Side-chain recognition between a minibinder and the repressor PuuR

The target is the DNA-binding transcriptional repressor PuuR from the Bacteroidota/Chlorobiota group, possibly a single domain of it: MIPRKKQKKMNNQLNKVLIDSYMESKAGFPYINKEDVTFVDVKNIMPYGKEVAVFNGFENNSNVSFFLCDFSPGIGPKKHRHPYEETFIVLEGEMEAKVDGKTYIVKEGNIMVVPAGKWHEFTNKTDKKIKTVNIHPVAVMDTEWYDDQSV

The starting design is a three-helix minibinder of 71 residues: SGILKYMTNQQQLDLFMALLQAHIDTTDPEEQRAIAAEIQKLKDFLAAHDDPRKQHLARKAELALRIIAEN

Structure prediction before any mutation:
Amino acid sequence: MIPRKKQKKMNNQLNKVLIDSYMESKAGFPYINKEDVTFVDVKNIMPYGKEVAVFNGFENNSNVSFFLCDFSPGIGPKKHRHPYEETFIVLEGEMEAKVDGKTYIVKEGNIMVVPAGKWHEFTNKTDKKIKTVNIHPVAVMDTEWYDDQSV
Amino acid sequence: SGILKYMTNQQQLDLFMALLQAHIDTTDPEEQRAIAAEIQKLKDFLAAHDDPRKQHLARKAELALRIIAEN
């Protein structure tokens, strides 16, 4: 018998996983279609502050997710990968990206596609803000962080 | 794994949710171990496929197994 308090803690953690899974199921993983137009104000999808907006397709009647990034100098995501391609559109400024150890300079007006499974990171190495759109071709994003050794 | 290959991705997600609910609903350690073993089988099947939906569900199953193992 697991002690009552330890079982309650475990069940609370498992319930969170279950609720997240239910939300994904209702999103019609991988597809949701509603008849009416969906509107989203970018100010309402900034859970981490003004440098990043997060559009989760499964919450918003869409099979696509994306980040809208407005990064100050020296800011950028650490090394990570996805089981699908990620498309980066550089709207303003210039981005230095590393993909499986190779460095790429992605200039304003350029589009970079990182293939599925490749480790990537990028940093604003300039003295100006950069603006990008980082597109995930899925309703539910899936990120593996290089420094996360979890099993 | 015999049945899993005939299931859709949605059916596999539904199976995962049913297994989680069953684990939450029981206090019997033997039932909890049996359910965890089924979650493990599902995770192993999913992880063997180059499909982003299967890989995503495999990671959810792995998280659930870690929570169970740690408590």
């Amino acid at each position: 018998m697991i002690p009552r308090k330890k079982q309650k803690k475990m069940n609370n953690q498992l319930n969170k996983v279950l609720i997240d899974s239910y939300m994904e199921s209702k999103a019609g993983f991988p597809y949701i279609n509603k008849e009416d137009v969906t509107f989203v104000d970018v100010k309402n999808i900034m859970p981490y502050g003004k440098e990043v907006a997060v559009f989760n397709g499964f919450e918003n009647n869409s099979n696509v997710s994306f980040f809208l990034c407005d990064f100050s100098p020296g800011i950028g995501p650490k090394k990570h990968r996805h089981p699908y391609e990620e498309t980066f559109i550089v709207l303003e400024g210039e981005m230095e990206a590393k993909v499986d150890g190779k460095t790429y300079i992605v200039k304003e007006g350029n589009i970079m596609v990182v293939p599925a499974g490749k480790w990537h990171e990028f940093t604003n190495k300039t003295d100006k803000k950069i603006k990008t759109v980082n597109i995930h071709p899925v309703a539910v994003m899936d990120t593996e962080w290089y420094d996360d050794q979890s099993v | 794994s015999g049945i899993l290959k005939y299931m859709t991705n949605q059916q596999q997600l539904d199976l995962f949710m049913a297994l989680l609910q069953a684990h939450i609903d029981t206090t019997d350690p033997e039932e909890q171990r049996a359910i965890a073993a089924e979650i493990q089988k599902l995770k192993d099947f999913l992880a063997a496929h180059d499909d982003p939906r299967k890989q995503h569900l495999a990671r959810k199953a792995e998280l659930a197994l870690r929570i169970i193992a740690e408590n």

The site is a helical stretch near the target's N-terminus. The binder's first and third helices cover the target's nonpolar Met10, Leu14, Val17 and Leu18, with polar contacts nearby at Gln13, Glu24 and Ser25. All structures and binding effects here are predictions from modelled interfaces, not measurements. Each trial makes substitutions in the working design, the best binder so far, and is compared with it.

1. Gln32→Asn + Arg59→Asn. Gln32, in helix 2, grazes the target's Ile2, Gln7 and Met10, while Arg59, in helix 3, has no steady partner. Scoring the pair suggests essentially unchanged binding. Asn32 brushes only the target's Ile2 and Asn59 stays free, so there was probably little to lose. The starting design stays.

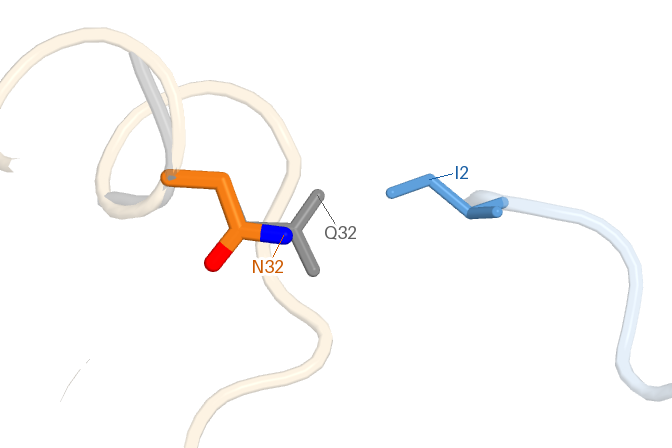
Gln32→Asn beside the target's Ile2, with the old side chain gray, the new one orange and target residues blue. In every panel, a dashed line is a polar contact in that particular model; a bond that most other predictions lack is treated as absent in the text.

2. Ile24→Thr + Lys60→Asn. Ile24, in helix 1, rests on the target's Asn11, Leu14 and Asn15, and Lys60, in helix 3, forms a salt bridge with its Glu24. The variant is predicted to underperform the working design. No reliable pose emerges. Lost nonpolar surface, lost charge or both could be responsible, and neither substitution is kept.

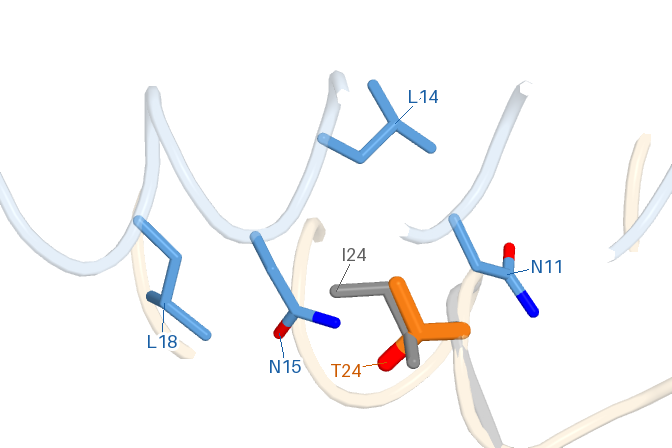
Ile24→Thr with the target's Asn11, Leu14, Asn15 and Leu18.

3. Phe16→Gln + Glu70→Leu. Phe16, in helix 1, lies against the target's Val17, and Glu70, late in helix 3, skims its Lys6. The modelled interaction suffers, and the variant cannot be placed with confidence. Removing an aromatic ring from a nonpolar patch is a plausible cause, although Leu70 may contribute. The pair is dropped.

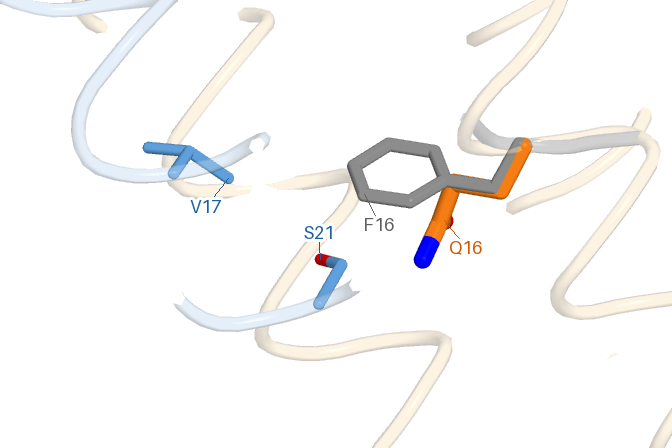
Phe16→Gln with the target's Val17 and Ser21.

4. Asp14→Gln + Asp25→Ile + Thr27→Trp. In helix 1, Asp14 just reaches the target's Ser25 and Asp25 has no steady partner. Thr27, in the following loop, brushes the target's Met1 and Gln7. With these substitutions, predicted affinity increases greatly.

The pose shifts. Gln14 lies on the target's Phe58 and hydrogen-bonds to its backbone, and Ile25 meets the target's Tyr48, Val54 and Phe67. Trp27 settles against the target's Pro3, Gln7, Lys8 and Trp145, with a backbone hydrogen bond to Gln7. The binder's Met17 trades the target's Ser21 for Phe58, and its His23 and Ile24 gain hydrogen bonds to the target's Asn11, while bonds to the target's Ser25 and Gln13 lapse. Shedding two charges and covering more nonpolar surface probably helps, though no single substitution can be credited. All three enter the working design.

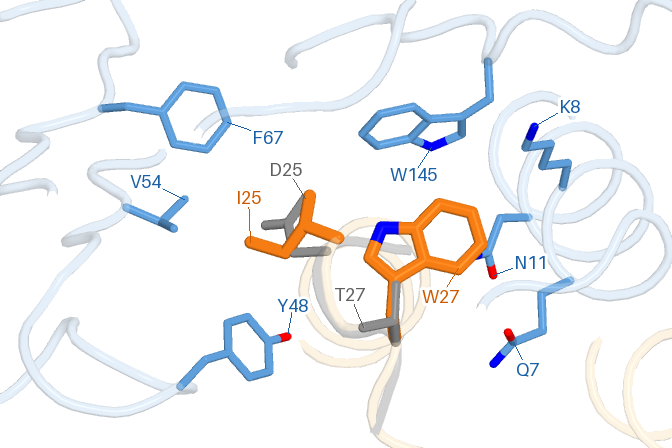
Thr27→Trp and Asp25→Ile with the target's Gln7, Lys8, Tyr48, Val54, Phe67 and Trp145.

5. Gln10→Arg + Leu13→Asn + His23→Tyr. All three lie in helix 1. Gln10 grazes the target's Phe29 and Pro30, and Leu13 its Ser21, Ser25 and Phe29. His23 sits on the target's Met10 and Leu14 and hydrogen-bonds to its Asn11. Scoring suggests much poorer binding, with no dependable pose. Tyrosine may fit the histidine's niche badly, but the causes cannot be separated here. None is kept.

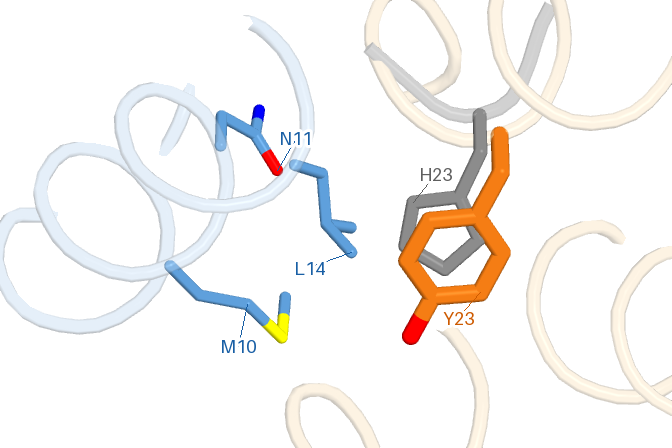
His23→Tyr with the target's Met10, Asn11 and Leu14.

6. Ala22→Ile + Arg53→Asp. Ala22, in helix 1, touches the target's Tyr48 and bonds to it through the backbone, whereas Arg53, in helix 3, now has no steady partner. The variant is expected to outperform the working design. Ile22 reaches the target's Pro47, and the binder's Leu20 gains the target's Leu14. Added nonpolar contact is a likely reason, although the free Asp53 could act through overall charge. Both are carried forward.

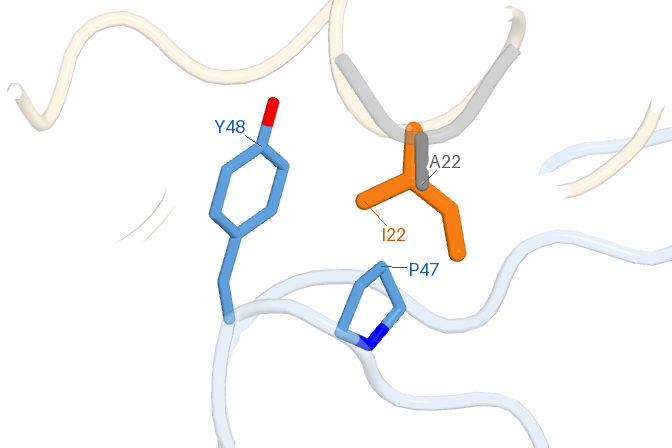
Ala22→Ile with the target's Pro47 and Tyr48.

7. Met17→Ile + His23→Phe + Trp27→Asp. Met17, in helix 1, nestles among the target's Leu18, Tyr22, Phe58 and Val140. His23 holds the target's Met10, Asn11 and Leu14, and Trp27 its Gln7, Lys8 and Trp145. The predicted interaction suffers severely, and no convincing pose is found. A branched Ile17, a Phe23 without side-chain hydrogen bonding and a small, charged Asp27 could each disrupt an anchor. All are discarded.

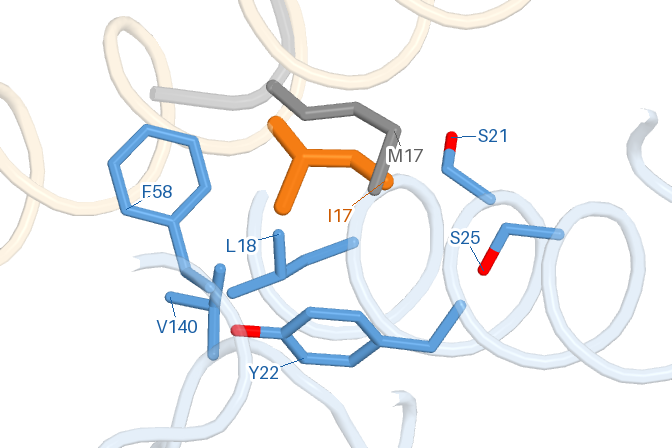
Met17→Ile with the target's Leu18, Tyr22, Phe58 and Val140.

8. Leu13→Glu + Leu20→Lys + Ile67→Leu. Leu13 skims the target's Ser21 and Ser25, and Leu20, also in helix 1, covers its Leu14, Val17 and Leu18. Ile67, in helix 3, contacts the target's Met10, Gln13 and Leu14. With these changes, affinity will probably decrease sharply. The pose becomes uncertain. Burying a lysine among nonpolar residues would be costly, but its share is unknown. The working design stands.

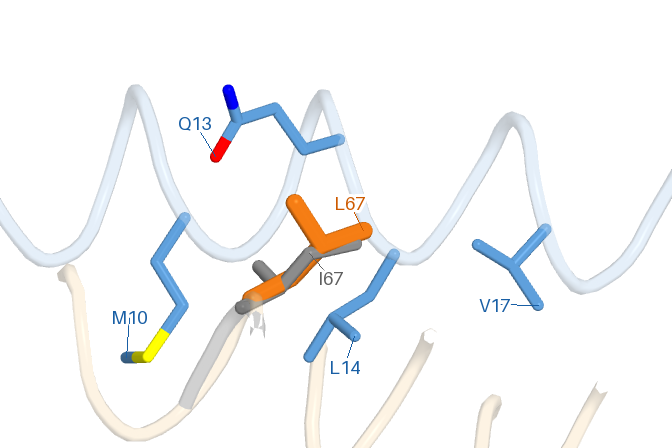
Ile67→Leu with the target's Met10, Gln13, Leu14 and Val17.

9. Met17→Gln. Met17 occupies the pocket formed by the target's Leu18, Tyr22, Phe58 and Val140. Scoring this substitution suggests far poorer binding, and no reliable pose remains. Glutamine is similar in length, so the likely problem is its amide, which gives up water for mostly nonpolar surroundings. Methionine stays.

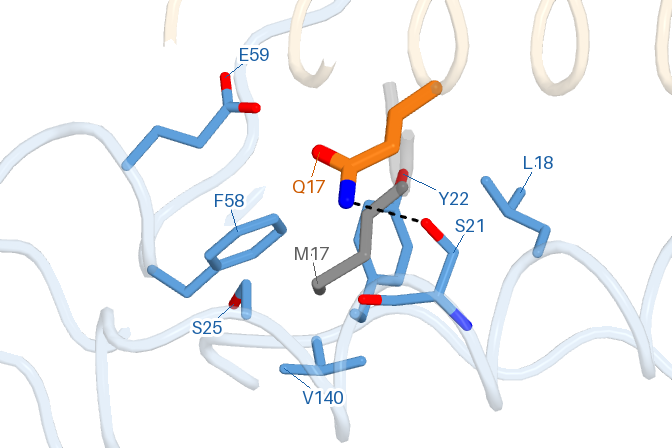
Met17→Gln with the target's Leu18, Tyr22, Phe58 and Val140.

10. Leu13→Asn. Leu13 makes only glancing contact with the target's Ser21 and Ser25. The variant's predicted binding falls far below that of the working design. Asn13 grazes the same serines, while the binder's Met17 gains the target's Ser21 and its His23 loses a backbone bond to the target's Asn11. These contacts hardly explain so large an effect, and asparagine's poor helix-forming tendency may matter. The substitution, which could also account for trial 5, is dropped.

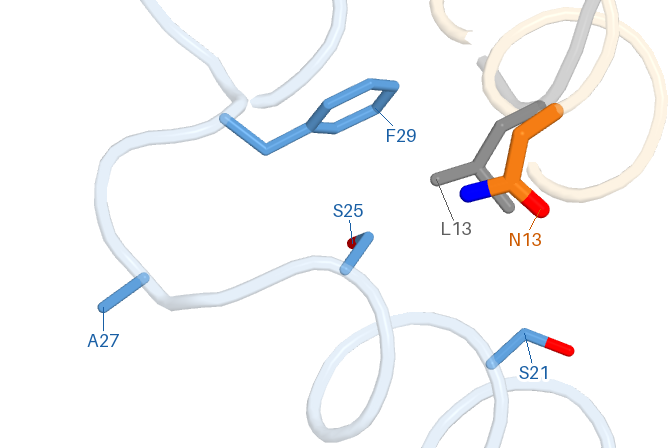
Leu13→Asn with the target's Ser21, Ser25, Ala27 and Phe29.

11. Leu13→Ile + Lys60→Ile. Leu13 borders the target's Ser21 and Ser25, and Lys60 pairs with its Glu24. The computed interaction suffers. Ile13 skims only the target's Ser25, and Ile60 lightly touches its Val17, Ser21 and Glu24. The binder's Gln10 gains a hydrogen bond to the backbone of the target's Gly28. The lost salt bridge may outweigh this, as may branching at position 13. Neither is kept.

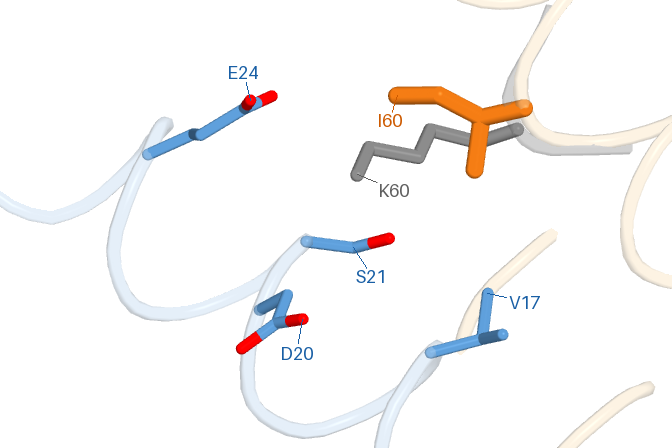
Lys60→Ile with the target's Val17, Asp20, Ser21 and Glu24.

12. Ile25→Asp + Trp27→Asp. Ile25 rests on the target's Phe67, and Trp27 on its Gln7, Lys8 and Trp145. With both replaced, affinity is expected to drop steeply. No trustworthy pose results. Two short carboxylates are probably poor partners for aromatic surfaces, even with the target's Lys8 nearby. Both are rejected.

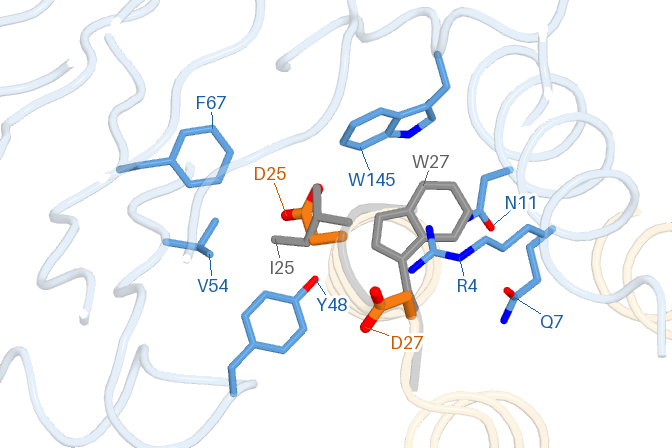
Trp27→Asp and Ile25→Asp with the target's Gln7, Tyr48, Phe67 and Trp145.

13. Met17→Gln + Ala18→Met + Glu31→Arg. Met17 fills its pocket, and neighbouring Ala18 brushes the target's Asn56, Phe58 and Glu59. Glu31, in helix 2, leans on the target's Tyr48. Scoring suggests much poorer binding, without a dependable pose. Gln17 alone does this in trial 9, so little can be inferred about the other two. None is carried forward.

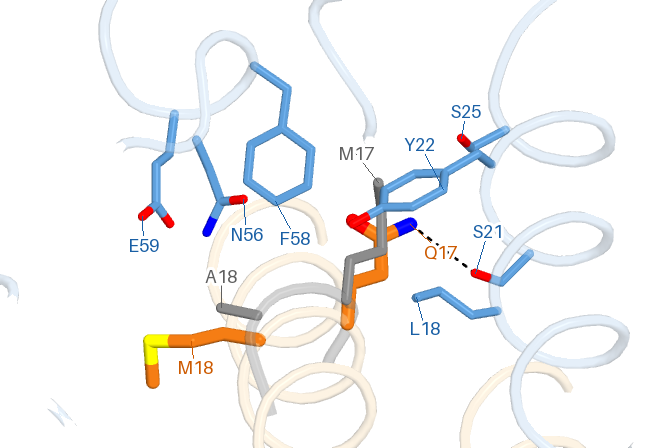
Met17→Gln and Ala18→Met with the target's Leu18, Tyr22, Asn56, Phe58 and Glu59.

14. Ala18→Ser. Ala18 sits in light contact with the target's Asn56, Phe58 and Glu59. The variant is predicted to outperform the working design. Ser18 keeps the same neighbours, and the binder's Leu13 now lies against the target's Phe29. A small hydroxyl may suit this partly polar spot, but no new hydrogen bond appears to explain the gain. Ser18 joins the working design.

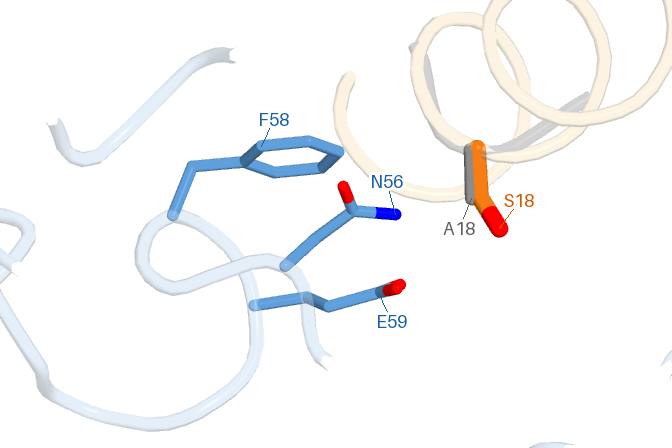
Ala18→Ser with the target's Asn56, Phe58 and Glu59.

15. Gln10→Lys + Leu20→Met. Gln10 now rests on the target's Phe29, and Leu20 on its Leu14, Val17 and Leu18. The modelled interaction suffers. Lys10 leaves that ring and only skims the target's Ala27 and Tyr31. Met20 keeps leucine's partners, and the binder's Gln21 gains a bond to the backbone of the target's Met141. The lost ring contact or methionine's greater flexibility may be the cost. Both are dropped.

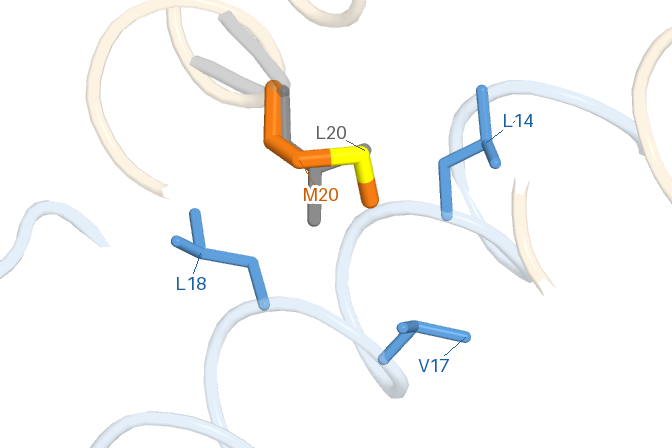
Leu20→Met with the target's Leu14, Val17 and Leu18.

16. Asn71→Trp. Asn71, the binder's last residue, touches the target's Met10 and hydrogen-bonds to its Gln13. With tryptophan here, affinity will probably decrease. Trp71 keeps both contacts and adds the target's Lys6 and Lys9. The binder's Ile25 gains the target's Val54, but its Ile67 loses the target's Met10. The bulky ring may displace existing packing, so a wider footprint need not help. Asparagine stays.

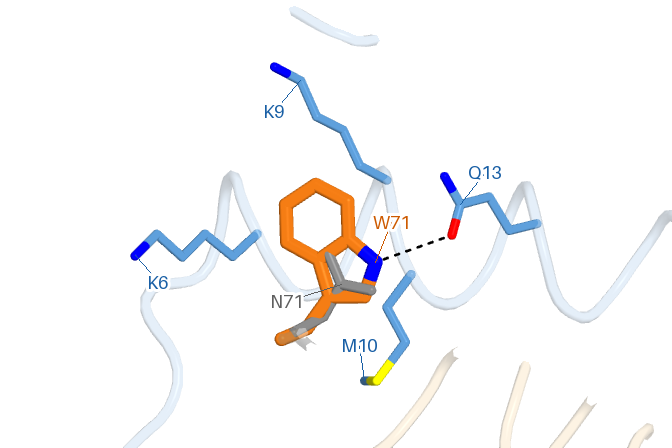
Asn71→Trp with the target's Lys6, Lys9, Met10 and Gln13.

17. Ala64→Thr. Ala64, in helix 3, only just reaches the target's Leu14. Scoring suggests poorer binding. Thr64 presses more fully on that leucine, while the binder's His23 loses its backbone bond to the target's Asn11. The branched side chain may act as a wedge where space is tight. Alanine is retained.

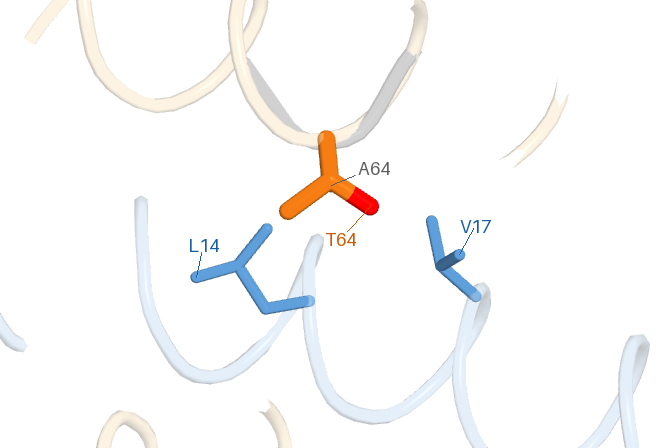
Ala64→Thr with the target's Leu14 and Val17.

18. Gln21→His + Ile22→Lys. In helix 1, Gln21 contacts the target's Leu18 and Met141, and Ile22 its Pro47 and Tyr48. The variant is expected to underperform the working design by a wide margin. His21 trades the target's Met141 for Phe58, and Lys22 finds no steady partner. The binder's Ile24 gains packing with the target's Asn11, but its Gln10 comes off the target's Phe29 and its Gln14 off Phe58 and Glu59. Helix 1 appears less well seated, through either substitution or both, and neither is kept.

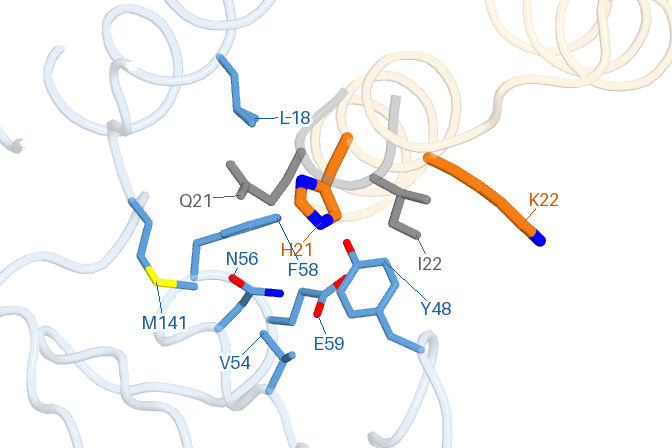
Gln21→His and Ile22→Lys with the target's Leu18, Tyr48, Phe58 and Met141.

The best design overall is that of trial 14, carrying Asp14→Gln + Ala18→Ser + Ala22→Ile + Asp25→Ile + Thr27→Trp + Arg53→Asp. It has a confidently modelled interface and far better predicted binding than the starting design: SGILKYMTNQQQLQLFMSLLQIHIITWDPEEQRAIAAEIQKLKDFLAAHDDPDKQHLARKAELALRIIAEN

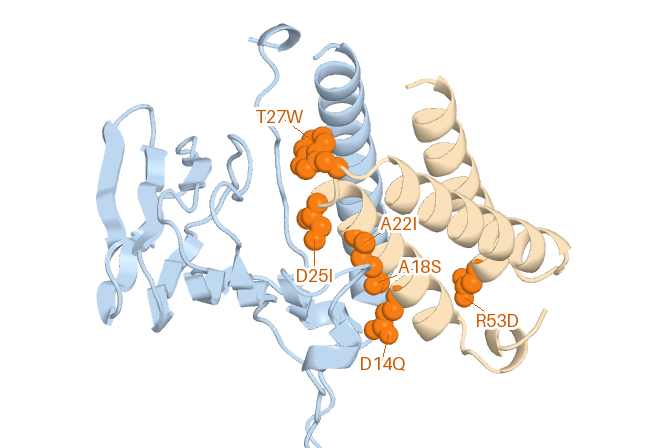
The final complex, with the target pale blue, the binder pale orange and side chains that differ from the start as orange spheres.

The predictions favor a binder whose first helix presents a long nonpolar face. Met17 fills the pocket of the target's Leu18, Tyr22, Phe58 and Val140, and Leu13 lies beside the target's Phe29. A polar amide at either position is strongly disfavored. The binder's Phe16, Leu20, Ile24, Leu63, Ile67 and Ile68 cover the target's helix from Met10 to Leu18. Isoleucines at 22 and 25 and tryptophan at 27 extend the interface to the target's Pro47, Tyr48, Phe67 and Trp145, though these three were tested only in combination with other changes.

Polar groups are favored where they meet a complementary partner: the binder's Gln14 with the backbone of the target's Phe58, His23 with the target's Asn11, and Lys60 with the target's Glu24. Small side chains do well in two places, serine at 18 and alanine at 64. The predictions argue against charges on the nonpolar face, aspartates at 25 and 27, and added bulk at 64 or 71, even when that bulk brings new contacts.